# Substitutions in a Minibinder Against a STAS Domain Protein

The target was a STAS domain-containing protein from Undibacterium.

Target sequence: MSMQAANDLNVNSATAILQSGLVAIAAGSTDFDMSRYTVVDSVAVTVMLAWQRAAVAAGKTATFRGVQDNLRSLIALYGVTDLLALEDQERH

Starting minibinder: SKEEEKIRKFVRRIFLLVVDLLEEYGDTDVFEPFKEFHKAVVQGDKEDVIEAAKSLLKKAEKILKDNGNDEKIAKMLKDDKKYIEELEEEILN

In silico complex, binder last:
Amino acid sequence: MSMQAANDLNVNSATAILQSGLVAIAAGSTDFDMSRYTVVDSVAVTVMLAWQRAAVAAGKTATFRGVQDNLRSLIALYGVTDLLALEDQERH
Amino acid sequence: SKEEEKIRKFVRRIFLLVVDLLEEYGDTDVFEPFKEFHKAVVQGDKEDVIEAAKSLLKKAEKILKDNGNDEKIAKMLKDDKKYIEELEEEILN
């Protein structure tokens, strides 16, 4: 677990992180490692949805690896689990 | 229960509105009322969820007025306001 604030996905970092992912999607990369985002708030789920929508618009699907329990709980809270391709079932 | 399902659907609708606002305007002004909405949802009082949603919708209307009236988002706002009215009648009855 990193102690660095650079791995926060929250209201203060959301816009920059969103744009970075949108650039990656436009370049064809739609696999997102979420394990680095250990300090999250409800805004994190909005970023994931925006990435998913951008990927779908490009004819692809965003996939999300390493989604931690706190973020998974937020996704479930807002009822959008069905809209996100989560691969945090670890290795099986 | 049907009330719990309607609240779940409503929470999802509000969340998707916030995503659309973020995508269209890149506006962080919606994040603060969204955090208050999140607190109400976590604490689980249905009336508090509805009141927080009303505040969020008012902010969203202001964003639309100030930045251009996106037709899709304006329709979402109208639909969500109607959903709130129906939900209040069912919960208060």

All structures were computed, and each change in binding reflects how a predictive model rated the mutant's interface, not a measurement.

## L16I/F31K/F34W

In the binder's first helix, Leu16 grazed the target. In its second, Phe31 lay against target Val11, Ala14 and Val43, and Phe34 against Ser42, Thr46 and Tyr78. What these substitutions did, in the prediction, was reduce binding, so the starting design remained the reference.

Ile16 stayed marginal, Lys31 kept only target Val11, and Trp34 hydrogen-bonded to Ser42 but left Thr46. Lysine probably covered a nonpolar patch poorly, though no substitution was isolated.

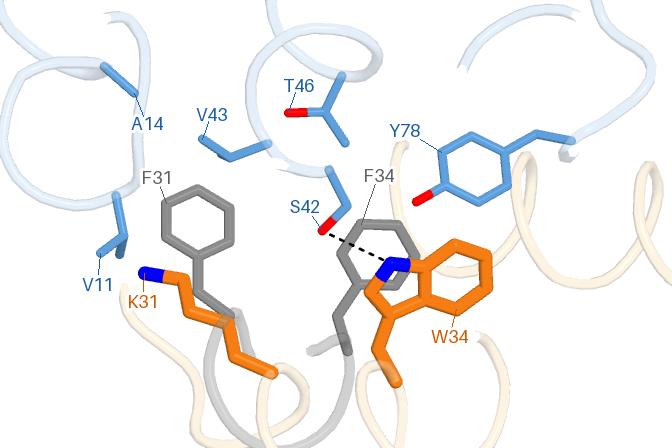
F34W and F31K near target Val11, Ala14, Ser42, Val43, Thr46 and Tyr78, with old side chains gray, new ones orange and target residues blue. Only one of the repeated predictions is pictured each time, with dashes for its possible hydrogen bonds; only those that persist from model to model count as bonds in the text.

## V11R

The binder's Val11, in the first helix, touched target Tyr78. The V11R mutant was predicted to engage the target far more strongly than the reference did, and replaced it.

Arg11 lay along Leu77 and Tyr78 and hydrogen-bonded to the Leu77 backbone. Arginine likely suited this helix end because its long stem can cover nonpolar groups while its tip reaches an exposed carbonyl.

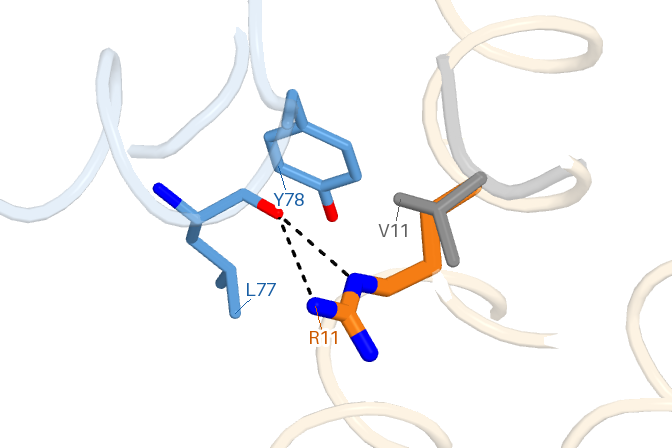
V11R beside target Leu77 and Tyr78.

## V19S

Further along that helix, Val19 rested against target Thr46, Leu49 and Arg53. Here the substitution sharply worsened predicted binding and was discarded.

Ser19 formed hydrogen bonds with Arg53 and the backbone of Thr46 and Ala50. These apparently could not repay the loss of nonpolar bulk and the cost of taking a hydroxyl out of water.

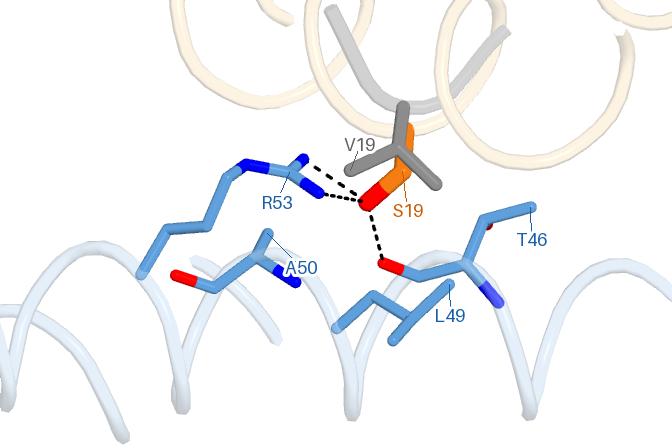
V19S among target Thr46, Leu49, Ala50 and Arg53.

## H38E

His38, in the binder's second helix, contacted target Ser42 and hydrogen-bonded to Tyr78. The effect of H38E was to boost modelled binding, and this mutant became the reference.

Glu38 hydrogen-bonded to both the side chain and backbone of Ser42 and touched Leu74. A carboxylate is a good acceptor for hydroxyl and amide groups, which plausibly outweighed the like charge of target Asp41 nearby.

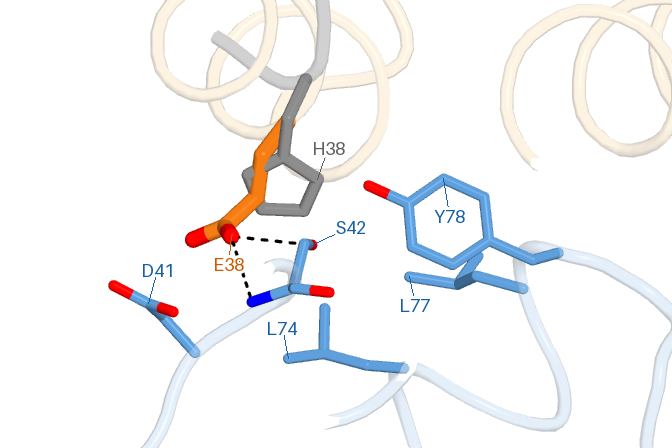
H38E with target Asp41, Ser42, Leu74, Leu77 and Tyr78.

## L22N

Leu22, late in the binder's first helix, met target Leu18, Thr46 and Val47. The L22N mutant was expected to bind far more weakly than the reference and was set aside.

Asn22 made no lasting contact, and binder Val18 and Val19 also lost some packing. A short polar amide was probably a poor partner for this largely hydrophobic surface.

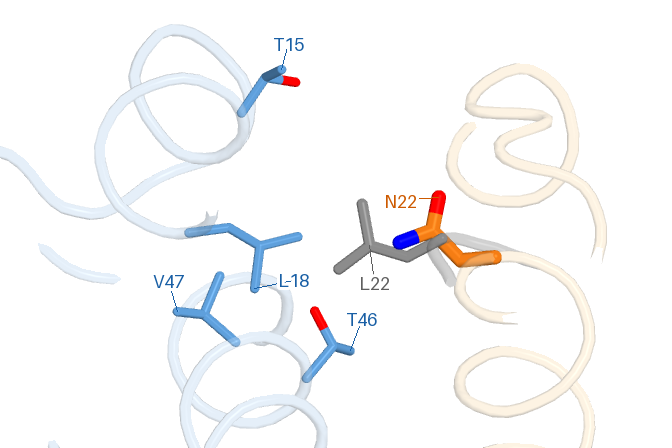
L22N near target Thr15, Leu18, Thr46 and Val47.

## R8K/F15I/L22F

All these sites lay in the first helix. Arg8 had no stable partner, Phe15 sat among target Val45, Thr46, Leu49, Tyr78 and Val80, and Leu22 met Leu18, Thr46 and Val47. Together the substitutions improved predicted binding, and all were carried forward.

Lys8 reached Gly79, Ile15 kept the old partners except Val80, and Phe22 shifted onto Ala14, Thr15 and Leu18. Redistributing hydrophobic bulk may have improved the fit, but the gain could not be assigned to one substitution.

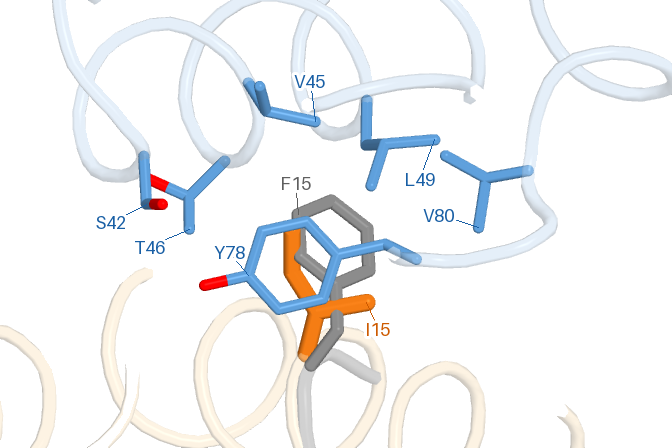
F15I amid target Ser42, Val45, Thr46, Leu49, Tyr78 and Val80.

## F34L

The binder's Phe34 spanned target Ser42, Thr46 and Tyr78. What F34L did, essentially, was leave computed binding as it was, and the reference stood.

Leu34 touched only Ser42, and the salt bridge from binder Lys35 to target Asp41 disappeared. Neither that bridge nor the ring's full reach seemed essential.

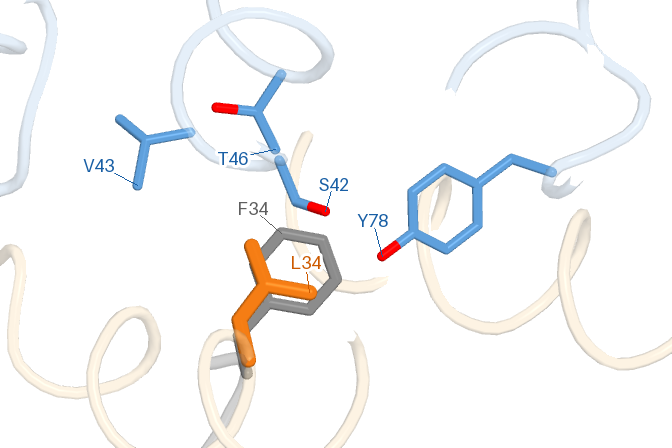
F34L near target Ser42, Val43, Thr46 and Tyr78.

## I15L/D27A/F34L

Binder Ile15 contacted target Val45, Thr46, Leu49 and Tyr78, the loop residue Asp27 hydrogen-bonded to Thr15, and Phe34 spanned Ser42, Thr46 and Tyr78. This mutant was predicted to bind about as strongly as the reference, which was retained.

Leu15 kept the same neighbours and added Val80, Ala27 lost its contact, and Leu34 again reached only Ser42. Unless opposing effects cancelled, position 15 accepted either aliphatic isomer and the loop's hydrogen bond mattered little.

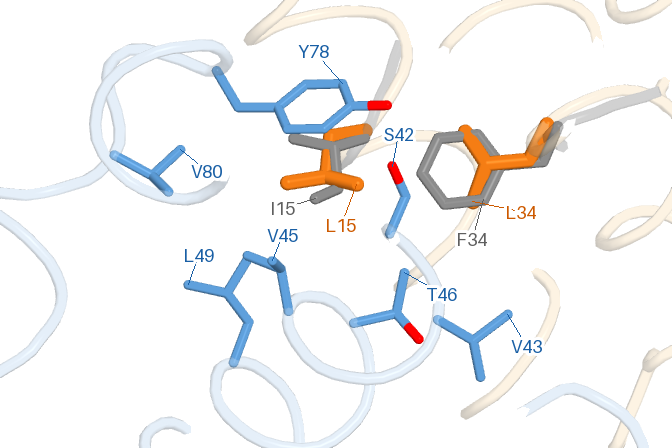
I15L and F34L with target Ser42, Val43, Val45, Thr46, Leu49, Tyr78 and Val80.

## R12K/F22L/F34Y

Arg12, in the binder's first helix, formed a salt bridge with target Asp82, hydrogen-bonded to the backbone at Tyr78 and Gly79, and touched Leu83. Phe22 covered Ala14, Thr15 and Leu18, while Phe34 spanned Ser42, Thr46 and Tyr78. This combination worsened modelled binding and was dropped.

Lys12 touched only Val80, and Leu22 only Leu18. Tyr34 hydrogen-bonded to the Ser42 backbone and traded Tyr78 for Val43. Lysine kept the charge but not arginine's polar network, a plausible though unisolated cause of the decline.

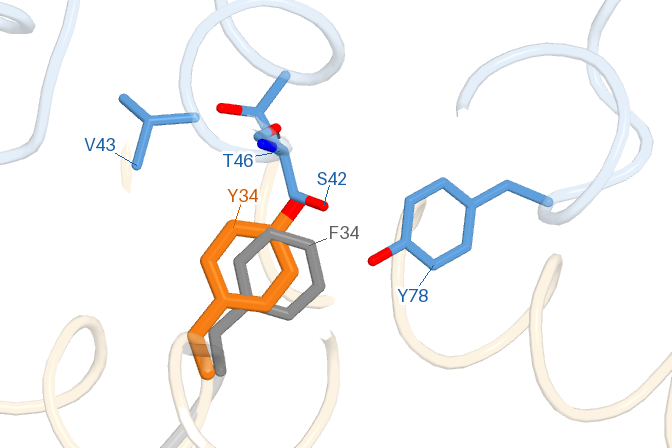
F34Y beside target Ser42, Val43, Thr46 and Tyr78.

## R12V/F22S/K35H

Binder Arg12 linked the target's Gly79 loop to Asp82, Phe22 covered the Leu18 patch, and Lys35 in the second helix paired with Asp41. What this set did was greatly reduce predicted binding, and it was not kept.

Val12 touched only Tyr78, Ser22 scarcely reached the surface, and His35 hydrogen-bonded to Asp41. Binder Arg11 also lost its hydrogen bond to Leu77, and Glu23 its salt bridge to Arg53. Weakening both ends of the first helix probably loosened its overall seating.

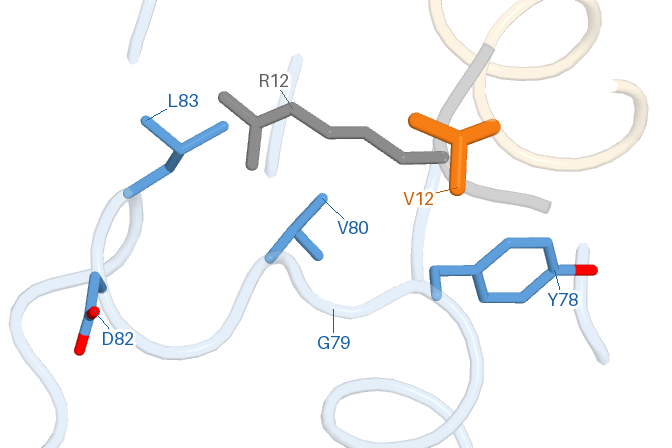
R12V near target Tyr78, Gly79, Val80, Asp82 and Leu83.

## F34H

Phe34 of the binder again started against target Ser42, Thr46 and Tyr78. The F34H mutant engaged the target less strongly in the model, leaving the reference in place.

His34 merely brushed Ser42, binder Phe37 left Tyr78, and Glu38 lost its bond to the Ser42 backbone. Since leucine had been tolerated, histidine's polarity and the disturbance of its neighbours were likelier causes than its smaller size.

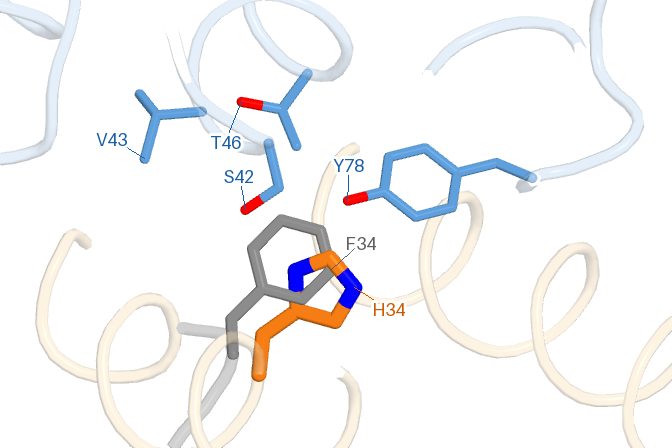
F34H near target Ser42, Val43, Thr46 and Tyr78.

## R11E/R12D/D27K

Binder Arg11 and Arg12 gripped the target between Leu77 and Leu83, and Asp27 hydrogen-bonded to Thr15. These charge reversals worsened predicted binding greatly and were rejected.

The mutant could not be placed on the target with confidence, so its contacts were unknown. Carboxylates would be unable to donate hydrogen bonds to backbone carbonyls and would likely be repelled by Asp82, although D27K might also have contributed.

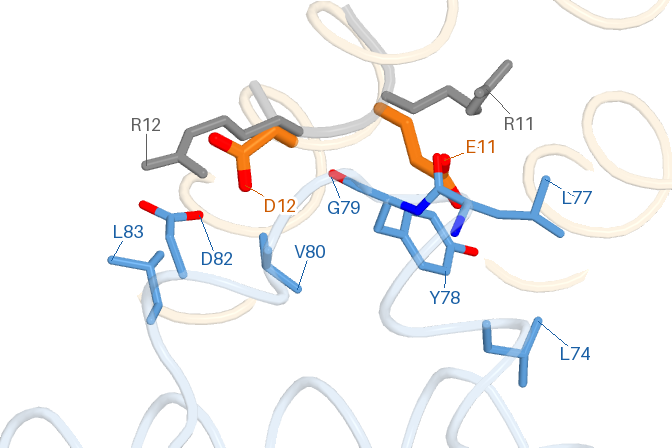
R12D and R11E laid onto the earlier design's pose, near target Leu74, Leu77, Tyr78, Gly79, Val80, Asp82 and Leu83.

## E47K

Glu47, in the binder's third helix, had no persistent contact with the target. What E47K did, by prediction, was leave binding much as it was, and the reference stayed.

Lys47 found no partner either, so the reversed charge presumably lay too far away to matter.

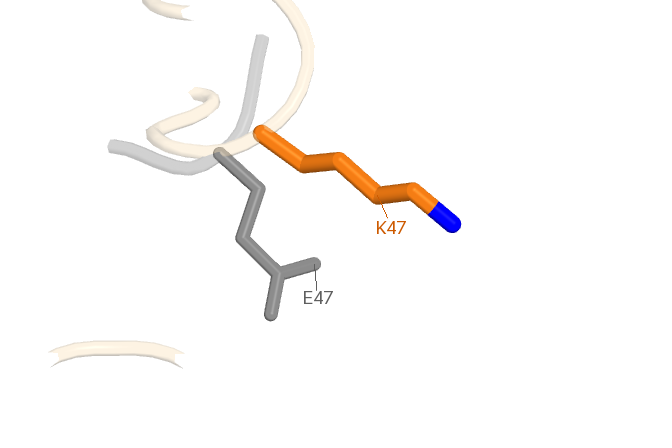
E47K, with no target residue close enough to be drawn.

## L16I

The binder's Leu16 lightly touched target Leu49, Arg53 and Leu83. The L16I mutant was expected to bind about as well as the reference and did not displace it.

Ile16 grazed the same residues, as befitted a rim position. This suggested that F31K or F34W had caused the decline in L16I/F31K/F34W, although the background had since changed.

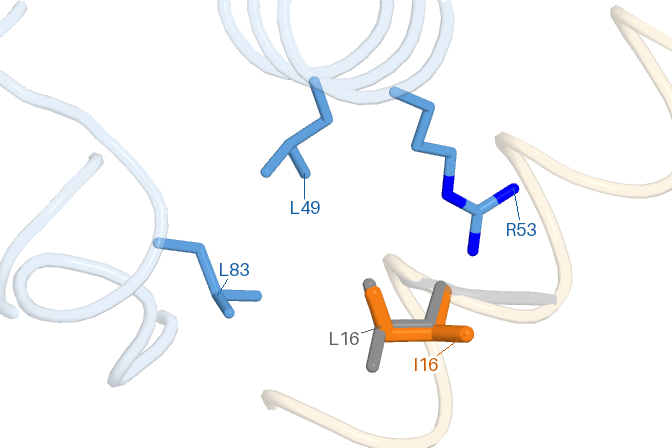
L16I beside target Leu49, Arg53 and Leu83.

## R12L/L16F/F22L

Binder Arg12 held the target's Gly79 backbone and Asp82, Leu16 sat at the rim, and Phe22 covered Ala14, Thr15 and Leu18. This combination severely weakened computed binding and was discarded.

Leu12 only skimmed Tyr78, Gly79 and Val80, Phe16 settled against Leu49 and Leu83, and Leu22 kept just Leu18. Added hydrophobic contact apparently could not replace arginine's polar bonds. Leucine had served at position 22 in earlier references, making R12L the stronger suspect, though it was not tested alone.

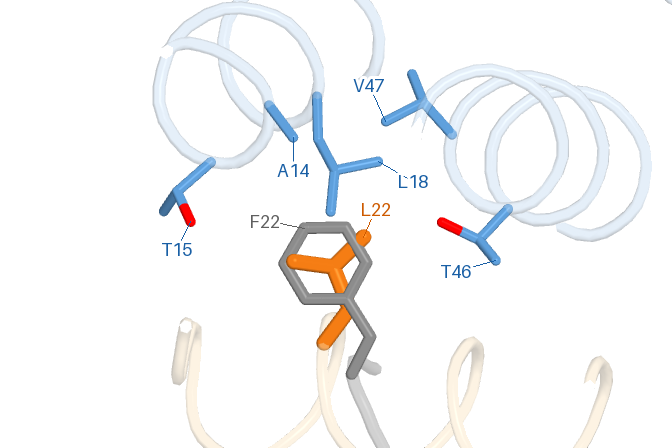
F22L near target Ala14, Thr15, Leu18, Thr46 and Val47.

## K65E

Lys65, in the binder's third helix, made no regular contact with the target. In the model, K65E left binding essentially unchanged and was not adopted.

Glu65 likewise stayed clear of the interface, which probably explained the indifference to its charge.

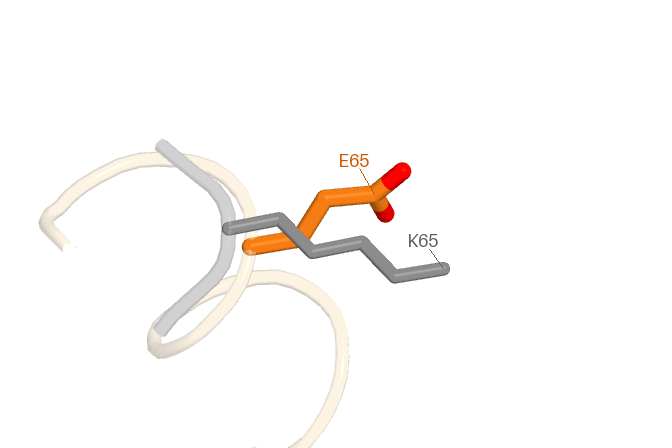
K65E, with no target residue near enough to be shown.

## E38Y

The binder's Glu38 hydrogen-bonded to target Ser42, touched Leu74 and lay near Asp41. The E38Y mutant was predicted to engage the target less strongly than the reference, which was kept.

Tyr38 rested against Ser42 without hydrogen bonds, and binder Lys35 lost its bridge to Asp41. Because F34L had shed that bridge harmlessly, the missing bonds to Ser42 were the likelier cause, consistent with glutamate's earlier advantage over histidine.

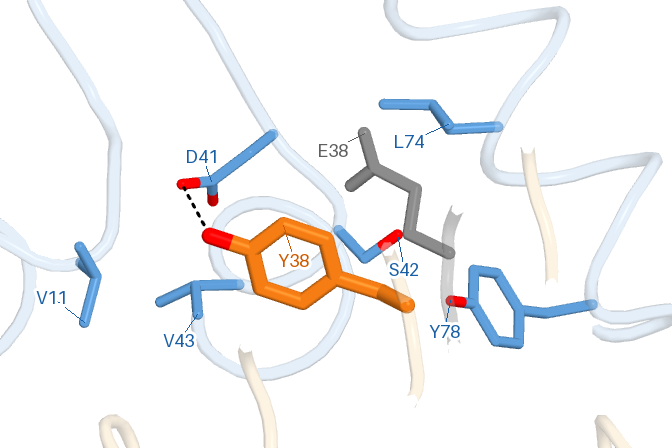
E38Y with target Val11, Asp41, Ser42, Val43, Leu74 and Tyr78.

## The resulting design and the target's preferences

The best design carried R8K/V11R/F15I/L22F/H38E. It had a confidently modelled interface and was predicted to bind far better than the starting minibinder.

Final sequence: SKEEEKIKKFRRRIILLVVDLFEEYGDTDVFEPFKEFEKAVVQGDKEDVIEAAKSLLKKAEKILKDNGNDEKIAKMLKDDKKYIEELEEEILN

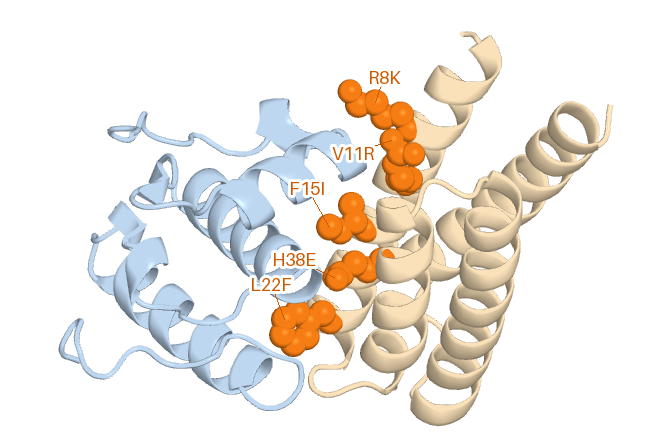
The whole final complex, with the target pale blue, the binder pale orange and side chains differing from the start as orange spheres.

The predictions favored a hydrophobic core with specific polar anchors around it. The core called for isoleucine or leucine at binder position 15 and valine at 19, both against target Thr46 and Leu49, and a large nonpolar residue at 22, against Leu18. Phenylalanine at 31 covered target Val11 and Val43, while position 34 accepted phenylalanine or leucine.

Among the anchors, the predictions favored arginine at binder position 11, for the target's Leu77 backbone, and glutamate at 38, for Ser42. They also supported arginine at 12, for Gly79 and Asp82, although every mutant lacking it also carried other substitutions. Binder Asp20 and Glu23 paired with target Arg53 but were never varied.

The changes to avoid were polar residues at binder positions 19 and 22, histidine at 34, histidine or tyrosine at 38, and probably lysine at 31 or acids at 11 and 12. Above all, the predictions disfavored trading hydrophobic packing in the core for extra hydrogen bonds.